# Nanobody swaps against a YCII-related protein

The target is a YCII-related domain-containing protein from Actinomycetes.

Target sequence: MEPALQETFLMERYWPGAGRADVATAEEHLCRAAGELSRDGIPIRIVSSTWVPADEVVLTLFEAGEEDDVLEVSRRGGYPFDRMQRVEVVTEASRRWRGYDEHVRYQAR

Starting nanobody, numbered sequentially along the chain: QVQLVESGGALVQPGGSLRLSCAASGFTFSDYGSRWYRQAPGKEREWVAGMSFRAAYISYEDSVKGRFTISRDDARNTVYLQMNSLKPEDTAVYYCNVYIGRAYWGQGTQVTVSS

A model of the two together, with the target as the first chain:
Amino acid sequence: MEPALQETFLMERYWPGAGRADVATAEEHLCRAAGELSRDGIPIRIVSSTWVPADEVVLTLFEAGEEDDVLEVSRRGGYPFDRMQRVEVVTEASRRWRGYDEHVRYQAR
Amino acid sequence: QVQLVESGGALVQPGGSLRLSCAASGFTFSDYGSRWYRQAPGKEREWVAGMSFRAAYISYEDSVKGRFTISRDDARNTVYLQMNSLKPEDTAVYYCNVYIGRAYWGQGTQVTVSS
């Protein structure tokens, strides 16, 4: 599996005043740009985008080989953003708690 | 603590130039995106220019494209807005903005373009 040392990156965009249509259009441009890089053989994809209207922020999660690939998607998509950090996904939907089997073993410490 | 201080606003004739500065303390500009906004009397605050994380993407509001340039001096931890070919409609208070978990704003610097 040598082509995919995939890292996960979280991109934050503060976007005061954005409406749903603004966010949707911007995300289409971002998805198109990611697809272009992927078709060129650069391993990158958008995992999810979450718009938080109350905080006026859009959070986009990427899987990519390196940070510079995510920056290139931003450039091609004309997608401004404020912050990007390498992150690790702690829990996926498939990670489950067995009720109280370790019964809140840490009580969410 | 995060602070932003704008400076460089002045009275200038149409066609003139100004350079605004936004000096930061409490964080490093190179690690975050930054923006310039402006607010004219009786109008809503509007976005003018932005520089993304590590200057990966720089963008401008349509009416200032080709006239304004955003830039950054990492050694001085300062973001600039070079404004050329100024017009009366550019008259406004200009604000620097950064987002670090929440929005931070400077107090603004007045630009007046008038004969």

All structures and binding changes here come from computer predictions, not from lab measurements.

## Round 1: R54A

R54A, in the binder's CDR2, is predicted to diminish binding sharply. R54 forms a salt bridge with E67 on a target helix. Alanine has neither the charge nor the reach to replace it, and the variant has no reliable placement on the target. The charge pair probably helps anchor CDR2. The starting sequence remains the working design.

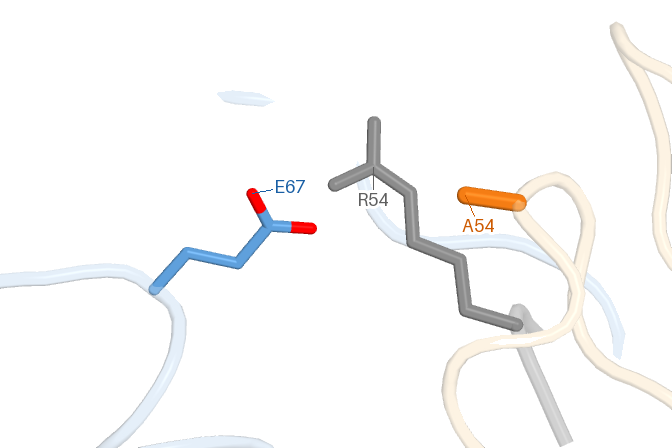
R54A beside target E67, with the old side chain in gray, the new one in orange and target residues in blue. Each close-up shows one of several predicted models, with close polar atoms joined by dashes; the description keeps to bonds found in a majority of the models.

## Round 2: Y32M+R35D

The CDR1 pair Y32M+R35D is expected to give a much weaker binder. Binder Y32 rests against target R83, while binder R35 forms a salt bridge with target D82, lies against target Y14 and hydrogen-bonds to its backbone. After the swaps, the complex cannot be modelled with confidence. Aspartate facing D82 could well be repelled, but this round cannot divide the blame. Both swaps are dropped.

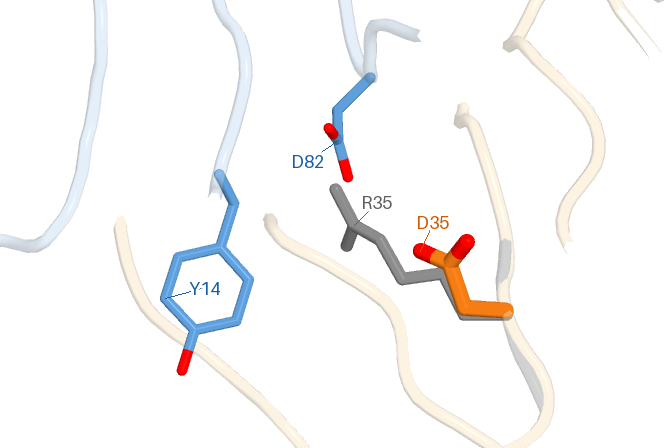
R35D near target Y14 and D82, with the variant laid onto the earlier design's pose.

## Round 3: R35E

On its own, R35E is expected to hurt badly. Glutamate reaches further than aspartate, but it still brings a negative charge toward target D82 and cannot normally donate a hydrogen bond to the Y14 backbone. No dependable binding mode emerges. Charge reversal here is enough for a large predicted loss even with binder Y32 intact, so R35 stays.

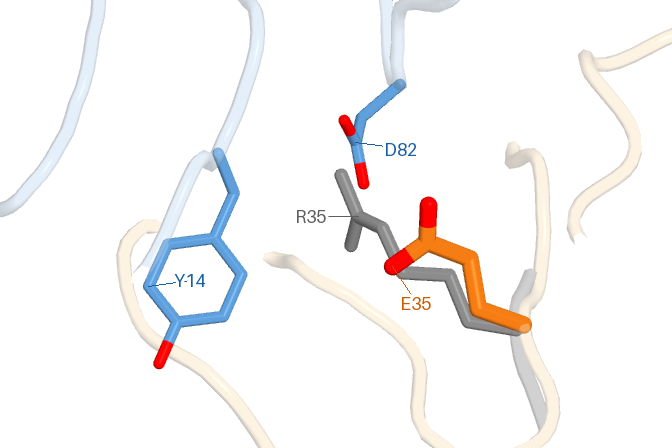
R35E near target Y14 and D82, with the variant overlaid on the earlier design's pose.

## Round 4: S52H

S52H in CDR2 is predicted to diminish binding. The small serine sits against target F81 and hydrogen-bonds to its backbone. With histidine, the nanobody's placement becomes uncertain. A ring may be too bulky this close to the target loop, and the working design keeps S52.

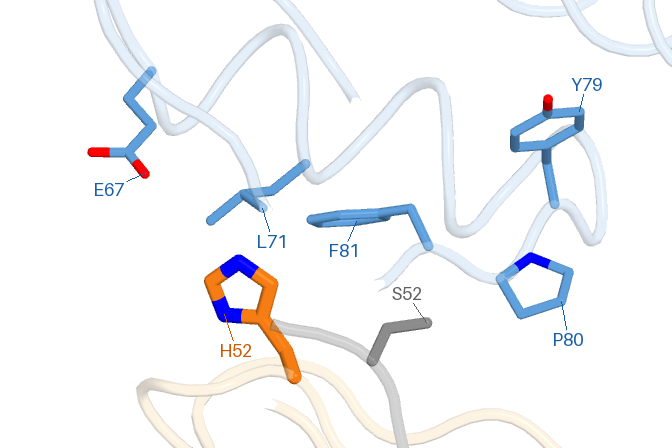
S52H with target E67, L71, Y79, P80 and F81.

## Round 5: S52G

With S52G, predicted binding is essentially unchanged. Glycine gives up the serine's hydrogen bond and only grazes target F81. Taken with the histidine result, this suggests that small size matters more at binder position 52 than the hydroxyl does. The swap offers no advantage and is not kept.

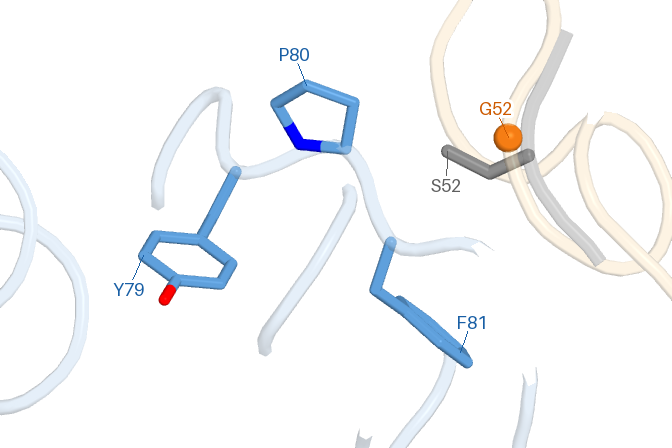
S52G with target Y79, P80 and F81.

## Round 6: F53V

The F53V variant is expected to be a stronger binder. In CDR2, F53 spreads across target E67, L71, F81 and M84, and its backbone hydrogen-bonds to that of F81. Valine keeps the backbone bond and the side-chain contact with F81, lets go of the others and meets target R83.

Its neighbors adjust too: binder R54 gains contact with target L71, and binder S52 trades its hydrogen bond and contact with F81 for contact with target P80. A compact, β-branched residue may let CDR2 settle better against the beginning of the target strand. F53V enters the working design.

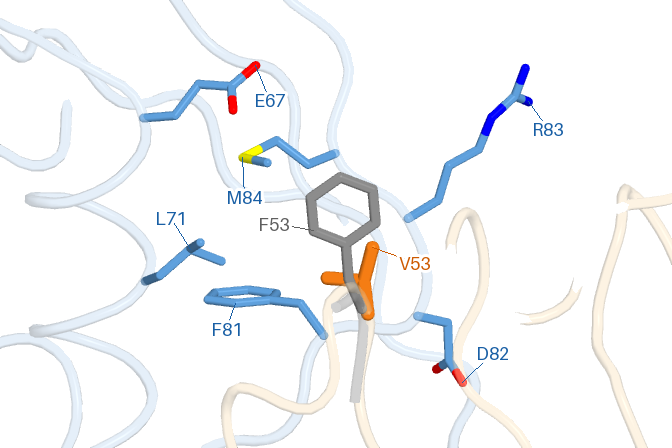
F53V among target E67, L71, F81, D82, R83 and M84.

## Round 7: Y99T

A large drop in binding is predicted for Y99T in CDR3. In the working design, Y99 lies against Y14 and V57 on the target's strands. Threonine retains a hydroxyl but is probably too short to cover that hydrophobic surface, and the resulting complex is poorly defined. Y99 stays.

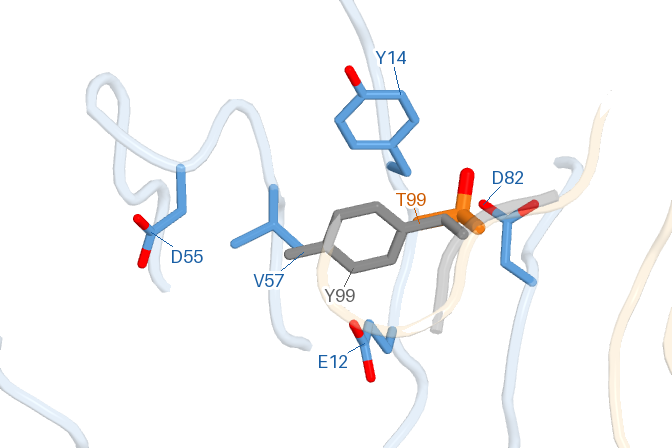
Y99T with target E12, Y14, D55, V57 and D82.

## Round 8: Y57I

Y57I, in the binder's CDR2, is predicted to boost binding. The tyrosine touches G78 and P80 in a target loop. Isoleucine holds on to both and also reaches target Y79 and the helix residue R75, although binder A56 loses contact with target L71. The branched hydrocarbon seems to fit the junction of helix and loop better than a flat ring does. The working design now carries F53V+Y57I.

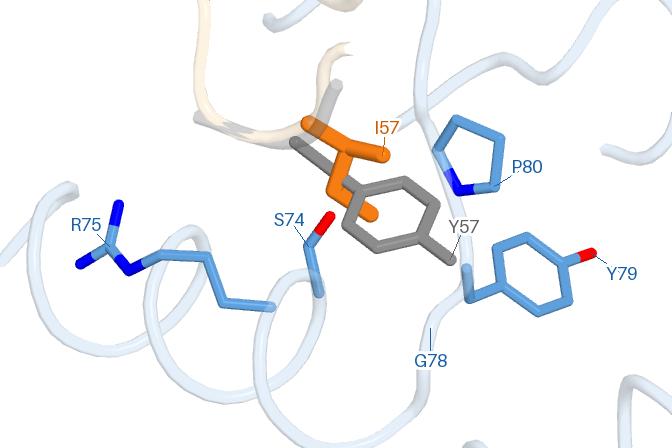
Y57I beside target S74, R75, G78, Y79 and P80.

## Round 9: R35Q

R35Q is expected to make a far weaker binder. Glutamine can donate hydrogen bonds, but it is shorter than arginine and cannot form the salt bridge with target D82. The prediction yields no trustworthy arrangement of the pair. Since a neutral residue also fares badly, repulsion is unlikely to be the whole explanation for the acidic swaps: arginine's charge and reach appear valuable in themselves. R35 is retained.

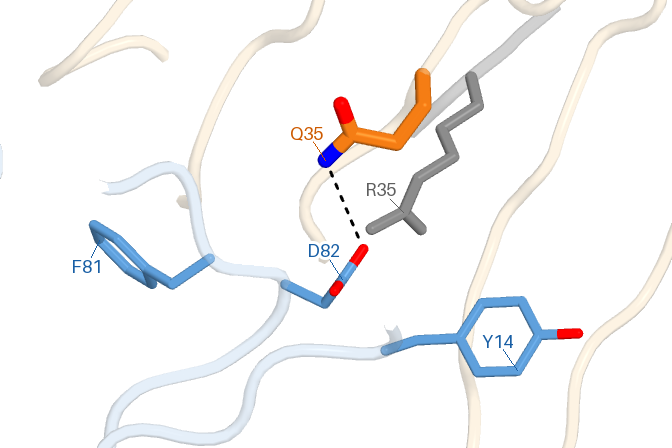
R35Q with target Y14, F81 and D82.

## Round 10: G33M

G33M in CDR1 is expected to hurt substantially. G33 makes a backbone-to-backbone hydrogen bond with target D82, which requires the chains to come close. With methionine, no convincing docked structure is found. The added side chain may crowd that approach or disfavor a backbone shape that glycine allows. The swap is set aside.

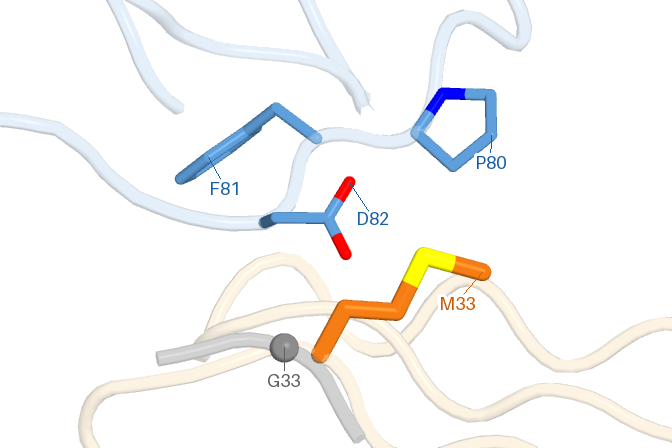
G33M next to target P80, F81 and D82.

## Round 11: Y32W

Y32W is predicted to diminish binding greatly. Binder Y32 leans on target R83, and tryptophan might in principle stack well on an arginine, yet the variant's position on the target is left unresolved. The larger ring system may not fit beside the backbone pairing at binder G33. The working design is unchanged.

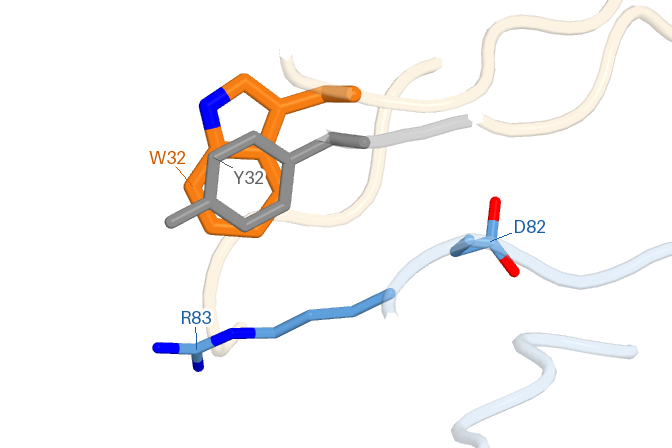
Y32W beside target D82 and R83.

## Round 12: R35Y

The prediction for R35Y is a weaker binder. Tyrosine still touches target D82 and hydrogen-bonds to it, but the salt bridge and the interactions with target Y14 are gone. The loss is milder than with glutamate or glutamine, perhaps because tyrosine is long enough to offer D82 a neutral donor. Arginine, which engages both target residues, stays in place.

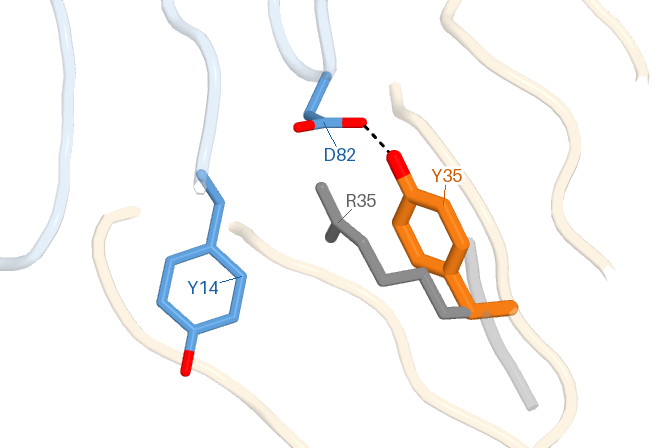
R35Y with target Y14 and D82.

## Round 13: Y32D

Y32D is expected to hurt considerably. Although target R83 is positively charged, the aspartate forms no salt bridge and only brushes R83 and D82. Binder Y99 gains contact with target D82, while binder R54 loses contact with target M84. Position 32 seems to need nonpolar surface against R83 more than an opposite charge, which nearby D82 may also repel. The swap is discarded.

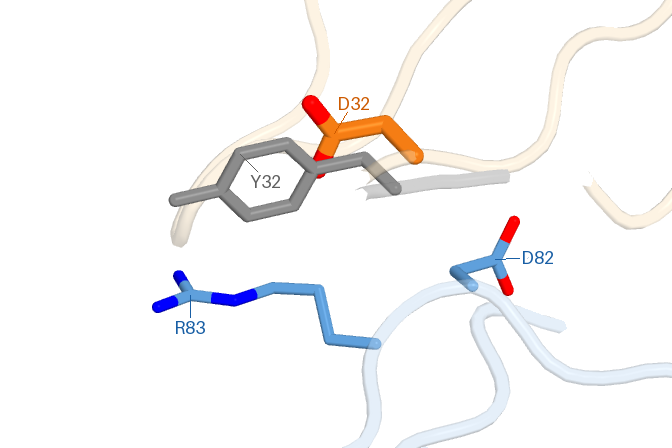
Y32D near target D82 and R83.

## Round 14: V53Y+I57P

Together, V53Y+I57P are predicted to diminish binding severely. V53 touches target F81 and pairs with its backbone, and I57 covers target R75 and the G78–P80 loop. The double variant has no well-supported binding mode. Tyrosine restores bulk at position 53, while proline restricts the backbone and removes isoleucine's branched surface. Either could be responsible, and neither is carried forward.

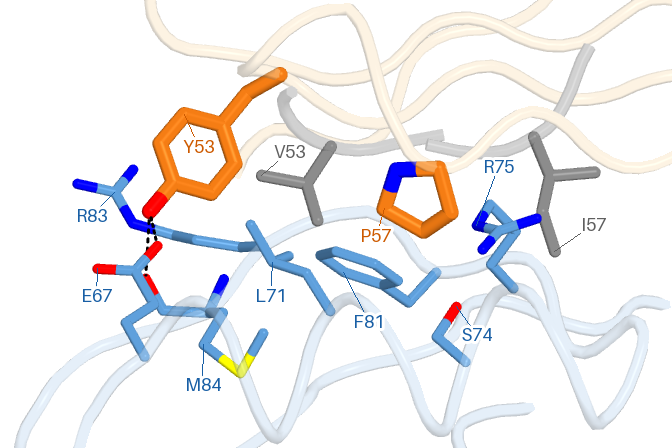
V53Y+I57P with target E67, L71, S74, R75, F81, R83 and M84.

## Round 15: Y32L+A103V

Y32L+A103V is expected to produce a stronger binder. In CDR1, leucine takes over tyrosine's contact with target R83, and in CDR3, valine takes over alanine's contact with target Y14. The new interactions appear elsewhere: binder D31 now touches target M84 and forms a backbone-to-backbone hydrogen bond with it, and binder V53 meets target D82.

Leucine may let CDR1 lie closer along the target strand while staying nonpolar, and valine may cover Y14 more fully. Neither swap is tested alone, so the credit belongs to the pair. Both join the working design.

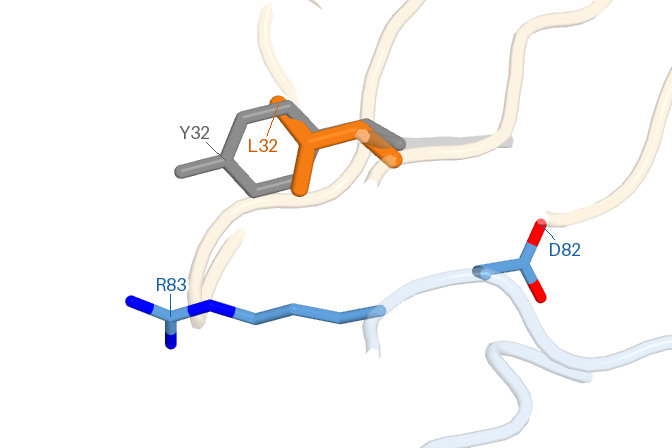
Y32L beside target D82 and R83.

## Round 16: L32A+Y99R

A much weaker binder is expected from L32A+Y99R. Binder L32 rests on target R83. In the current working design, binder Y99 hydrogen-bonds to target E12 and lies against E12, Y14, V57 and D82. Arginine might seem suited to those acidic residues, but the variant cannot be placed with any certainty. Losing the ring, shortening position 32, or both could explain this. Neither swap is kept.

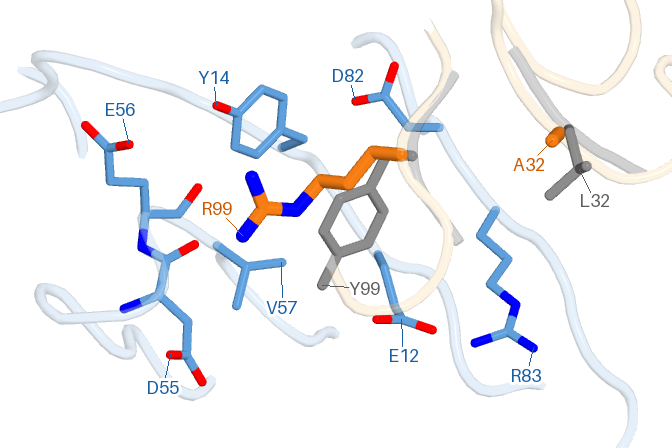
L32A+Y99R laid onto the earlier design's pose, with target E12, Y14, D55, E56, V57, D82 and R83.

## Round 17: Y99S

Y99S is predicted to diminish binding steeply. Serine loses the hydrogen bond to target E12 and the contact with target V57, and only skims E12, Y14, D82 and R83. The effect spreads: binder D31 loses its backbone bond and contact with target M84, and binder V53 also loses M84. As with threonine, a short hydroxyl side chain does not substitute for tyrosine, whose ring may steady the wider interface. Y99 is retained.

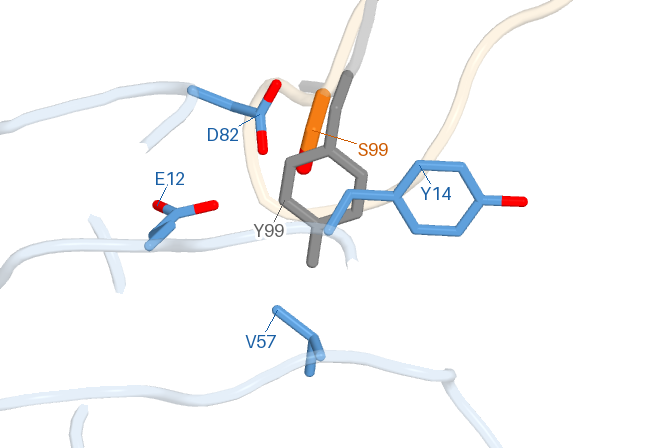
Y99S with target E12, Y14, V57 and D82.

## The resulting design

The best design overall is the one from round 15, carrying Y32L+F53V+Y57I+A103V. It is expected to be a much stronger binder than the starting nanobody, and its interface is predicted with confidence.

Final sequence: QVQLVESGGALVQPGGSLRLSCAASGFTFSDLGSRWYRQAPGKEREWVAGMSVRAAIISYEDSVKGRFTISRDDARNTVYLQMNSLKPEDTAVYYCNVYIGRVYWGQGTQVTVSS

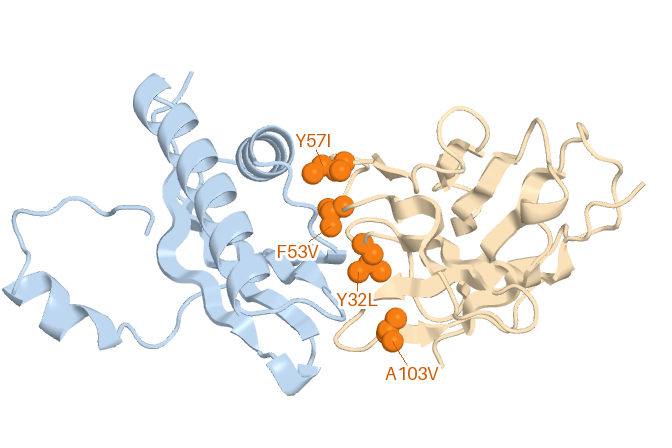
The whole final complex, with the target in pale blue, the binder in pale orange and side chains that differ from the start as orange spheres.

## What this target wants

The predictions favor a binder that follows the target's F81–M84 backbone closely, with binder V53, G33 and D31 hydrogen-bonding to F81, D82 and M84 respectively. Small residues suit this close approach: glycine at binder position 33, and serine or glycine at 52.

Three long binder side chains appear to anchor the interface. R35 pairs with target D82 and the Y14 backbone, R54 pairs with target E67, and Y99 covers target Y14 and V57 while hydrogen-bonding to E12. Around them, the predictions favor branched hydrophobic residues: V53 against target F81–M84, I57 where the target's helix meets its loop and, supported only as a pair, L32 on target R83 with V103 on target Y14.

On the binder, the predictions argue against replacing R35, particularly with an acid or glutamine, cutting R54 back to alanine, or shrinking Y99 to a small polar residue. They also disfavor added bulk at positions 33 and 52, and either tryptophan or aspartate at 32.